A nanobody against an Acinetobacter WYL domain-containing protein: substitutions step by step

The target is a WYL domain-containing protein from Acinetobacter, and the sequence shown may be only one domain of it. The binder is a nanobody, a single antibody domain that contacts its target mainly through three loops, CDR1, CDR2 and CDR3, held up by a framework.

Target sequence: MNLRIGLVRKKKEIVLSVQHQAAEHFEQRQLFSEQKIMKKNDDGSLIISSRIAHQDQIKSLIRFWIPHVKVISPIELQQSVESDLKSYLEI
Starting binder sequence: EVQLVESGGGLVQPGGSLRLSCAASGRTSSDYVDGWFRQAPGQEREFVALIFDDNGNADYSDSAKGRFTISRDNAKNTVYLQMNSLKPEDTGVYFCAALRTSYSFRRYWGQGTQVTVSS

Modelled complex:
Amino acid sequence: MNLRIGLVRKKKEIVLSVQHQAAEHFEQRQLFSEQKIMKKNDDGSLIISSRIAHQDQIKSLIRFWIPHVKVISPIELQQSVESDLKSYLEI
Amino acid sequence: EVQLVESGGGLVQPGGSLRLSCAASGRTSSDYVDGWFRQAPGQEREFVALIFDDNGNADYSDSAKGRFTISRDNAKNTVYLQMNSLKPEDTGVYFCAALRTSYSFRRYWGQGTQVTVSS
Repeated sequence: MNLRIGLVRKKKEIVLSVQHQAAEHFEQRQLFSEQKIMKKNDDGSLIISSRIAHQDQIKSLIRFWIPHVKVISPIELQQSVESDLKSYLEI
Repeated sequence: EVQLVESGGGLVQPGGSLRLSCAASGRTSSDYVDGWFRQAPGQEREFVALIFDDNGNADYSDSAKGRFTISRDNAKNTVYLQMNSLKPEDTGVYFCAALRTSYSFRRYWGQGTQVTVSS
């Protein structure tokens, strides 16, 4: 449920883990709003941050990259994605 | 298997300080992001701080910025959270987290240490 707060929504920072299978895409393009690469691991995987105003938009983008993108923080966002996946699989 | 043991929690008055420690064992040669999360009664576990590398690159929640500092001592396999200017709203169980971010993603939690900020 989206709150009606006026014309400007408060942006939230998220931190993501990107497995090496998807990492090249994030290095070549800015896929998440205000994307920054925080660390590149030896295996080519990345830690990135993003700032985005609306959680539903970020969940859609995270779902596109399953299983190669996971949420480090905020943890409730990762739990929400996991809950949706469990519901989809009826487990 | 990665094991995490938190210590340093306790009762402190508002404005006080505490230093939390998280001793880690069983790490592989993979890359880890370490962090602190906290949970107040009746609430979800929330992000407090993450440390990404040995150079001290770190990220903080809005409520922690300017008051808390995360650090890591690799020789001791220990992650610290220095908490200053504590407020009653900082009360909760503080969990250390280790996040394996290379090869495959894994999230490990400690058992938590209680922090109570009260007069």

Everything below, structures and outcomes alike, was computed; no binding was measured in an assay. Residues are numbered sequentially along each chain as shown.

The modelled site on the target had two characters. One was greasy: Val15, Ile47 and Ile72 on strands, with Met38 beside them and Ile75 on a helix. The other was polar and charged: Lys39 and Asn41 on a strand, followed by Asp42 and Asp43 in a loop.

The starting binder met both. On the greasy side, its Leu50 and Phe52 (CDR2) lay against Val15, with Leu50 also reaching Ile72 and Phe52 reaching Met38 and Ile47. Phe105 (CDR3) covered Ser17, Lys70 and Ile72, while the framework residues Phe37 and Trp109 touched Ile75. On the polar side, the binder's Asp31 (CDR1) formed a salt bridge with the target's Lys39, though it also sat near the like-charged Asp42. Thr101 (CDR3) hydrogen-bonded to Asn41, and Tyr103 (CDR3) rested on Asp43. The side chain of Arg107 (CDR3) hydrogen-bonded to the backbone of Val71 and Ile72.

Each step below was compared with the baseline, meaning the best design so far.

1. The first baseline was the starting design. Aspartate took the place of Ser29 in CDR1, and glycine took the place of Ser104 in CDR3. With both substitutions, the overall complex was predicted to be more tightly bound, and the pair became part of the baseline. Residue 29 had no steady target contact before or after. Ser104 had only grazed the target's Gln19, whereas the backbone of Gly104 hydrogen-bonded to it, and the neighboring Ser102 now touched Asp43. The new hydrogen bond may have helped, but the two substitutions were not separated, so neither can be credited.

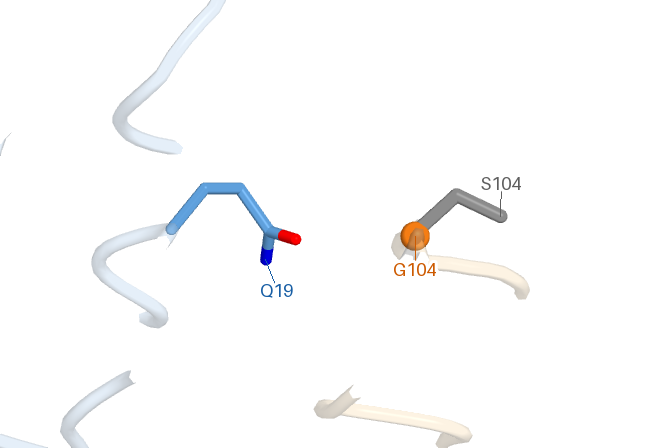
Glycine in place of Ser104, with the old side chain in gray, the new one in orange and the target's Gln19 in blue. In every panel, a dashed line is a polar contact in that particular model; the description keeps to bonds found in a majority of the models.

2. Tryptophan replaced Asn55 in CDR2. Computationally, the binder carrying Trp55 bound far less favorably than the baseline, which stayed unchanged. Asn55 had made no steady contact with the target, so no direct interaction was given up. The model could not place the variant dependably, and its contacts therefore explain little. One inference is that a large aromatic side chain was poorly tolerated here.

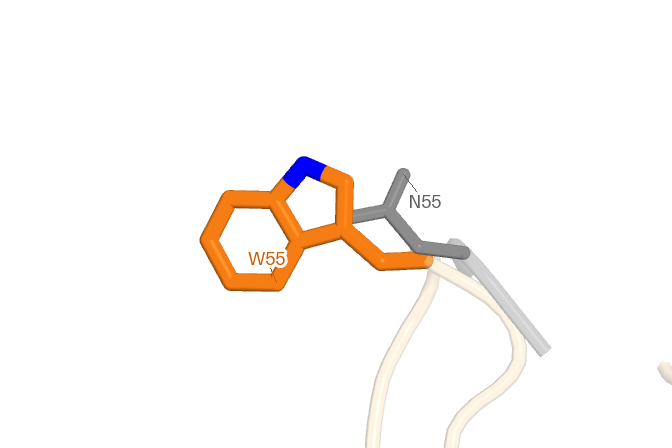
Tryptophan in place of Asn55, laid onto the earlier design's pose, with no target residue close enough to be drawn.

3. Glycine replaced Asp31 in CDR1, and lysine replaced Asn57 in CDR2. The paired substitution sharply reduced predicted affinity for the target, and the baseline was retained. Asp31 had paired with the target's Lys39 and lain against Asn41; Gly31 made no steady contact. Asn57 had hydrogen-bonded through its side chain to the backbone of Met38, which Lys57 only grazed. Contacts from Phe47 to Ser73, Leu50 to Val15 and Ser102 to Asp43 also disappeared. Losing the negative charge opposite Lys39 probably hurt, but the share due to each substitution is unknown.

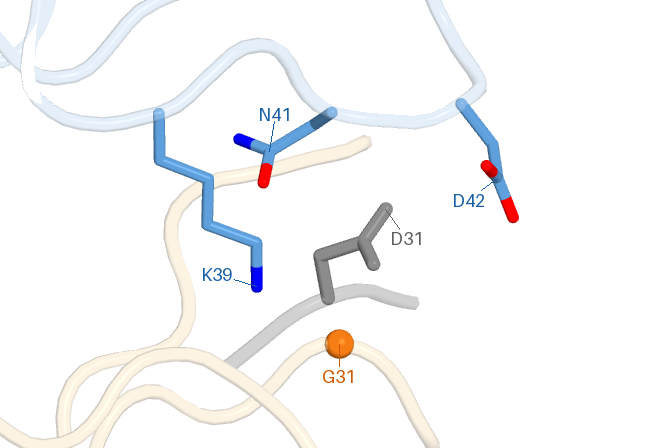
Glycine in place of Asp31, with the target's Lys39, Asn41 and Asp42.

4. Aspartate replaced Gly56 in CDR2. With Asp56, the predicted affinity of the binder for the target rose, and the substitution was carried forward. Neither Gly56 nor Asp56 had a steady contact with the target, so the modelled interface does not show where the gain came from.

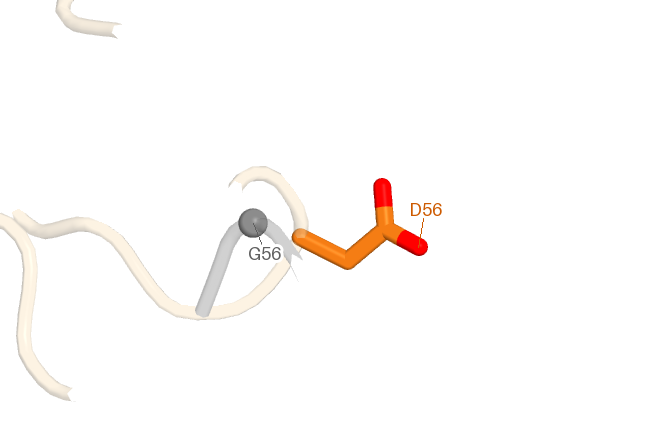
Aspartate in place of Gly56, with no target residue close enough to be drawn.

5. Tyrosine replaced Leu50 in CDR2, and glutamine replaced Thr101 in CDR3. The double variant was expected to bind the target much less tightly than the baseline, so neither change was kept. Leu50 had covered Val15 and Ile72. Thr101 had touched Ile47, hydrogen-bonded to Asn41 through its side chain, and hydrogen-bonded to Asn41 and Ser45 through its backbone. Neither new residue could be placed with confidence. Both are larger than the ones they replaced, so crowding is a reasonable suspicion, but the step cannot say at which position.

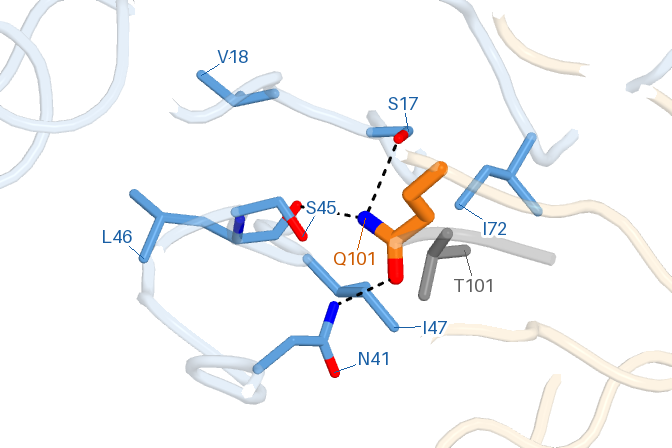
Glutamine in place of Thr101, with the target's Ser17, Val18, Asn41, Ser45, Leu46, Ile47 and Ile72.

6. Histidine replaced Phe52 in CDR2, and aspartate replaced Ser102 in CDR3. Applied to this binder, the pair was predicted to be strongly detrimental to binding the target, and the baseline stood. Phe52 had sat against Val15, Met38 and Ile47, with its backbone hydrogen-bonded to Lys39. Ser102 had touched Asn41 and Asp43. The variant had no reliable modelled arrangement. Histidine is more polar than phenylalanine, a likely handicap on a greasy surface, and Asp102 would have brought a negative charge toward Asp43. The two effects cannot be told apart.

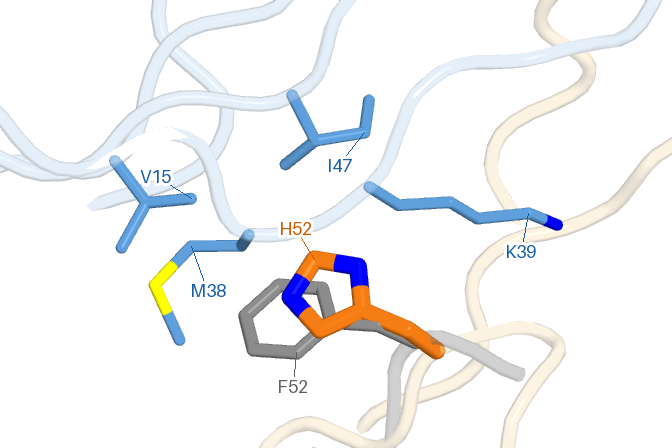
Histidine in place of Phe52, laid onto the earlier design's pose, with the target's Val15, Met38, Lys39 and Ile47.

7. Glycine replaced Tyr103 in CDR3. With Gly103, the overall complex was predicted to be much more loosely bound, and Tyr103 remained in the baseline. Tyr103 had used its backbone to hydrogen-bond to the target's Asp43 and its side chain to rest against the same residue. Gly103 kept the hydrogen bond but had no side chain to supply the rest. The proximity of Asp31 to Asp42 also vanished, yet that did not rescue the variant. The likeliest cause is the loss of the aromatic side chain.

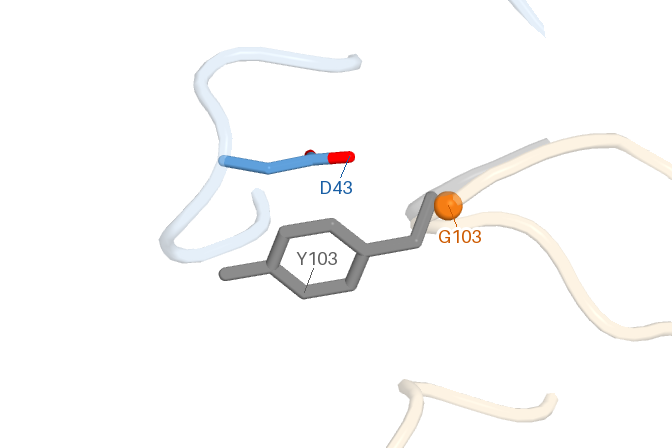
Glycine in place of Tyr103, with the target's Asp43.

8. Tryptophan replaced Asn55 again, this time in a baseline that carried Asp56 next door. Computationally, the binder with Trp55 once more bound far less favorably than the baseline, which did not change. This time the variant could be placed, and Trp55 still found no steady target contact. Elsewhere, Asp53 lost its contact with Lys39, and the backbone of Thr101 lost its hydrogen bond to Asn41. A bulky aromatic residue with no partner on the target may have disturbed its surroundings.

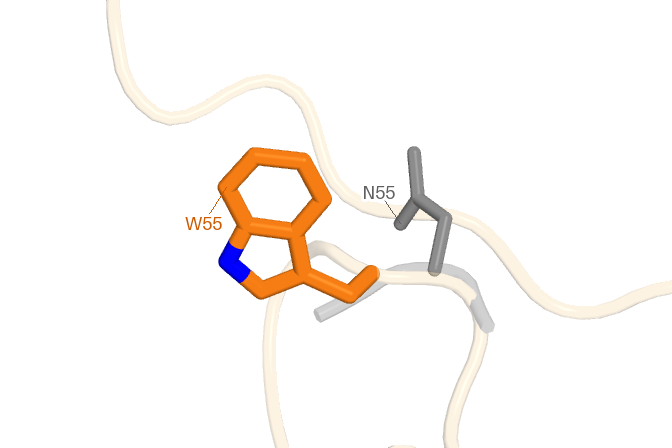
Tryptophan in place of Asn55, with the old binder laid onto the new pose and no target residue close enough to be drawn.

9. Phenylalanine replaced Leu50, and glycine replaced Asp59, both in CDR2. This double substitution greatly reduced predicted affinity for the target and was not kept. Leu50 had filled space against Val15 and Ile72, while Asp59 had sat close to the target's Glu13, a meeting of like charges. Removing that repulsion might have been expected to help, but the variant fared badly and could not be placed confidently. The pair leaves open which change did the harm.

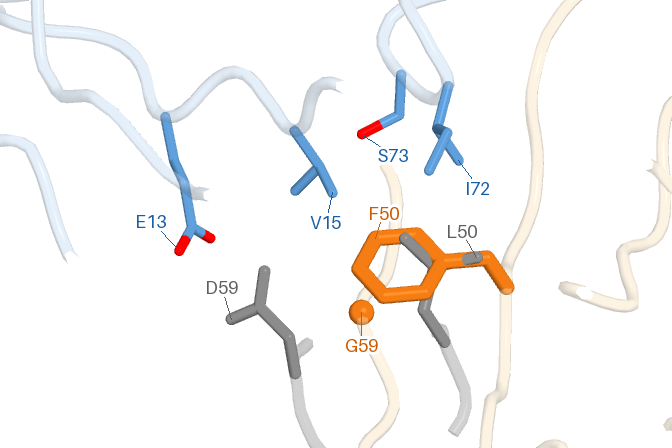
Phenylalanine in place of Leu50 and glycine in place of Asp59, with the target's Glu13, Val15, Ile72 and Ser73.

10. Phenylalanine replaced Leu50 alone. With Phe50, the predicted affinity of the binder for the target fell, a clear loss but a smaller one than in the previous step, and Leu50 stayed. Phe50 kept the contacts with Val15 and Ile72 and added Ser73. Phe52 gained a contact with Lys39, and the binder's Asp62 gained a salt bridge with the target's Arg51. On contacts alone this looks like an improvement, so they do not explain the result. Perhaps the larger ring fitted less comfortably than leucine.

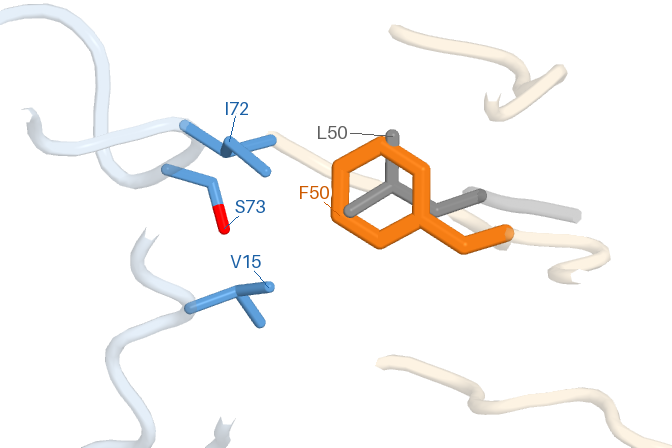
Phenylalanine in place of Leu50, with the target's Val15, Ile72 and Ser73.

11. Glutamate replaced Asp31 in CDR1, and valine replaced Leu50 in CDR2. The double variant was expected to bind the target far less tightly than the baseline, which was left as it was. Glu31 preserved the salt bridge with Lys39 and the contact with Asn41. Val50 merely brushed Ile72 and no longer covered Val15. The binder also shifted on the target, losing contacts from Val33 to Ile47 and Phe47 to Ser73, along with the backbone hydrogen bond from Phe52 to Lys39. Valine's smaller size may have left the greasy surface underfilled, though Glu31 cannot be cleared of blame.

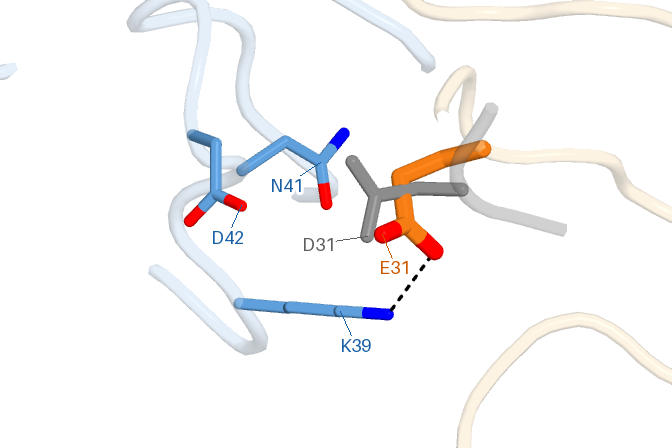
Glutamate in place of Asp31, with the target's Lys39, Asn41 and Asp42.

12. Leucine replaced Ser102 in CDR3. Applied to this binder, Leu102 was predicted to be strongly detrimental to binding the target, and Ser102 was retained. The serine had lain against the target's Asn41 and Asp43, one polar and the other negatively charged. No trustworthy placement emerged for Leu102. A larger, greasy side chain seems a poor match for these neighbors.

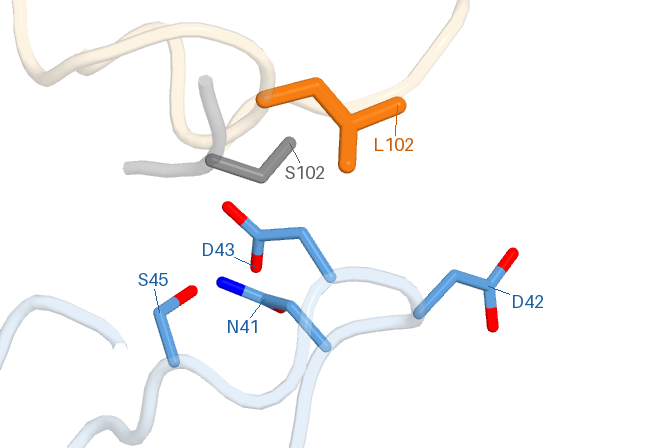
Leucine in place of Ser102, laid onto the earlier design's pose, with the target's Asn41, Asp42, Asp43 and Ser45.

13. Tyrosine replaced the same Ser102. With Tyr102, the overall complex was predicted to be much more loosely bound, and the baseline again kept its serine. Tyr102 did reach the target, touching Asp42 and Asp43, and Phe52 gained a contact with Lys39. In exchange, Asp31 lost its contact with Asn41, and the backbone of Thr101 lost its hydrogen bond to that residue. As tyrosine carries a polar hydroxyl, greasiness alone is a weaker explanation here than size: a large side chain may have displaced its neighbors.

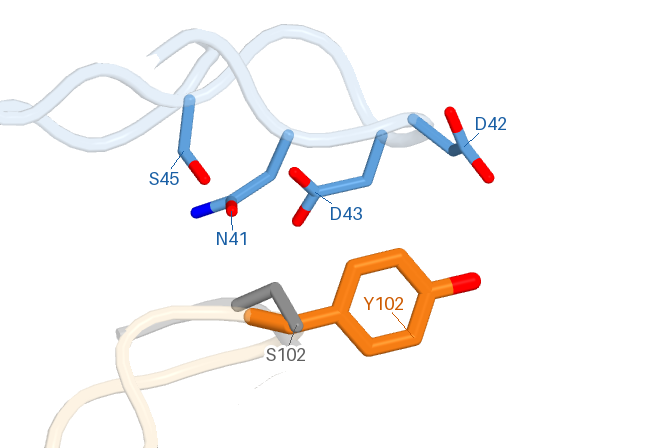
Tyrosine in place of Ser102, with the target's Asn41, Asp42, Asp43 and Ser45.

14. Lysine replaced Tyr103 in CDR3. Computationally, the binder carrying Lys103 bound far less favorably than the baseline, so Tyr103 stayed. The backbone hydrogen bond to Asp43 survived, but the side-chain contact did not. A positive charge near Asp43 might seem attractive, yet no salt bridge appeared in the model. Like glycine at this position, lysine lacks an aromatic ring, which is probably what the interface missed.

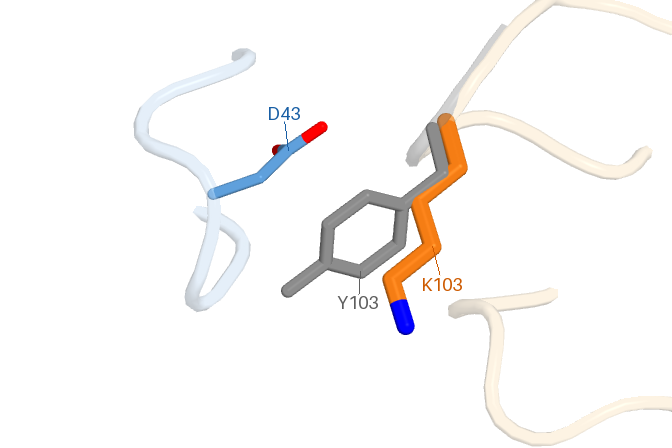
Lysine in place of Tyr103, with the target's Asp43.

15. Histidine replaced Asp31 in CDR1, and tyrosine replaced Phe52 in CDR2. The combined substitution greatly reduced predicted affinity for the target, and neither change was adopted. Asp31 had supplied the salt bridge to Lys39, and Phe52 the contacts with Val15, Met38 and Ile47. Neither new residue had a dependable placement. Histidine cannot offer the negative charge that Lys39 had been paired with, while tyrosine adds a polar group where phenylalanine had met a largely greasy surface. Either could have contributed.

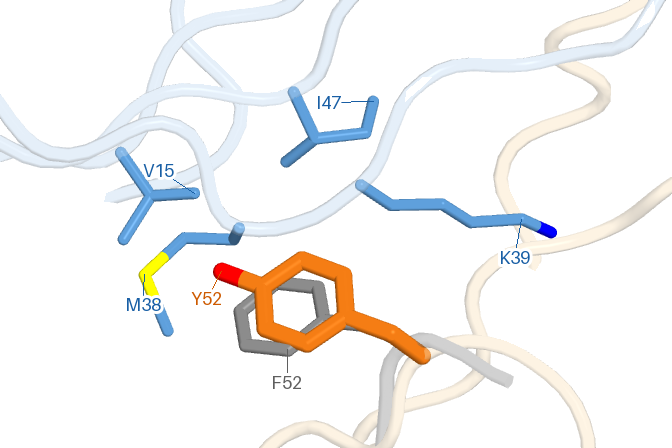
Tyrosine in place of Phe52, laid onto the earlier design's pose, with the target's Val15, Met38, Lys39 and Ile47.

16. Histidine replaced Asp31 alone. With His31, the predicted affinity of the binder for the target fell steeply, and Asp31 remained. Since Phe52 was untouched, this step showed that the change at position 31 was enough to cause a large predicted loss. The variant could not be placed confidently, but the simplest inference is that Lys39 lost its negatively charged partner.

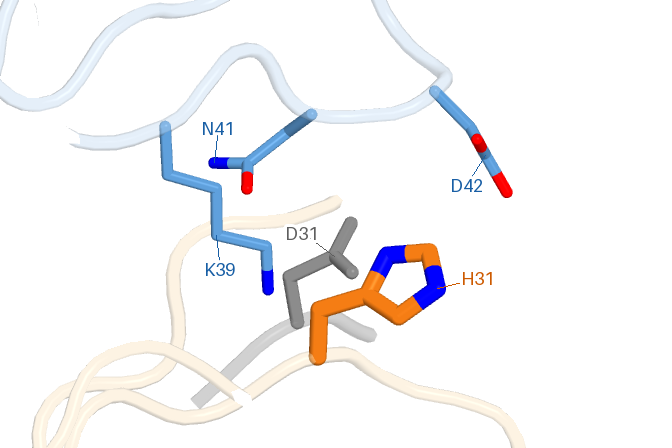
Histidine in place of Asp31, laid onto the earlier design's pose, with the target's Lys39, Asn41 and Asp42.

17. Proline replaced Ser102, and glycine replaced Tyr103, neighbors in CDR3. The double variant was expected to bind the target much less tightly than the baseline, which was unchanged. Ser102 had touched Asn41 and Asp43, and Tyr103 had met Asp43 through both backbone and side chain. Neither replacement was placed reliably. Glycine alone at position 103 had already brought a large predicted loss, so the missing aromatic side chain probably mattered here too; proline's own effect remains unknown.

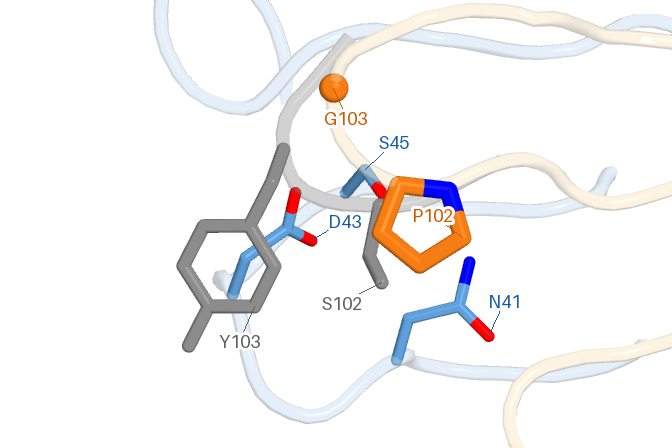
Proline in place of Ser102 and glycine in place of Tyr103, with the target's Asn41, Asp43 and Ser45.

18. Asparagine replaced Leu99 in CDR3. Applied to this binder, Asn99 was predicted to be beneficial for binding the target, and it joined the baseline. Leu99 had lain against the target's Ile72, which Asn99 only grazed, while the binder's Val33 took up a contact with Ile72. The backbone of Thr101 lost its hydrogen bond to Asn41, and Asp31 no longer sat close to Asp42. These changes point in different directions, so the contacts do not clearly account for the gain.

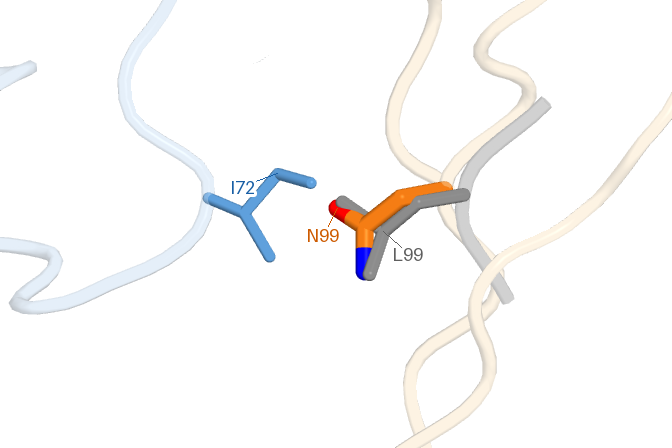
Asparagine in place of Leu99, with the target's Ile72.

The best design overall was the one reached at this last step. It carried aspartate at position 29, aspartate at 56, asparagine at 99 and glycine at 104, and it was predicted to bind far better than the starting design. Its modelled interface was a confident one.

Final binder sequence: EVQLVESGGGLVQPGGSLRLSCAASGRTDSDYVDGWFRQAPGQEREFVALIFDDNDNADYSDSAKGRFTISRDNAKNTVYLQMNSLKPEDTGVYFCAANRTSYGFRRYWGQGTQVTVSS

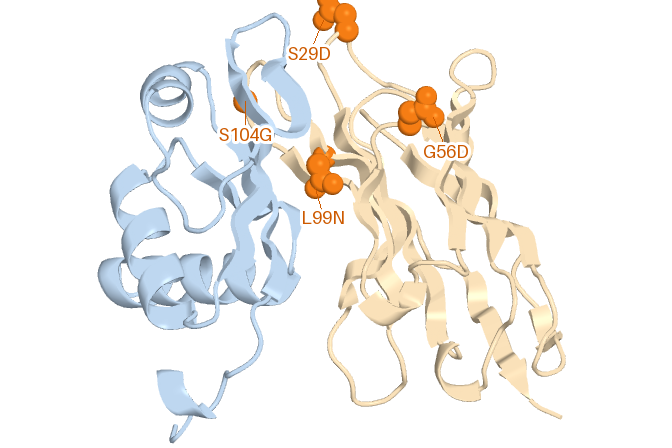
The whole final complex, with the target in pale blue, the binder in pale orange and the side chains that differ from the start shown as orange spheres.

What this target wants from a binder

The predictions favor a binder that matches both halves of the site. Opposite Lys39, they favor aspartate at position 31: histidine alone was costly, and glycine fared badly in a pair. Glutamate kept the salt bridge but was tried only alongside valine at position 50, so it remains an open question.

Against the greasy surface around Val15 and Ile72, leucine is favored at position 50. Phenylalanine alone was worse despite extra contacts, while tyrosine and valine failed only in combinations. Phenylalanine at position 52 suits Val15, Met38 and Ile47, although its replacements, histidine and tyrosine, were never tested alone.

Near Asn41 and Asp43, the predictions favor a small serine at position 102 and an aromatic tyrosine at position 103. Leucine or tyrosine at 102, and glycine or lysine at 103, each brought a large predicted loss alone. At position 103, keeping the backbone hydrogen bond was not enough.

Thr101, Phe105 and Arg107 also hold much of the modelled interface. The first was changed only as part of a pair and the other two not at all, so keeping them is a cautious choice, not a tested rule.

Away from direct contacts, tryptophan at position 55 is best avoided, having done badly in two baselines. Aspartate at 56 and asparagine at 99 were each favored alone, and aspartate at 29 with glycine at 104 was favored as a pair, though the contacts only partly suggest why. Two broader lessons follow: more contacts did not always mean better predicted binding, and a helpful substitution need not touch the target.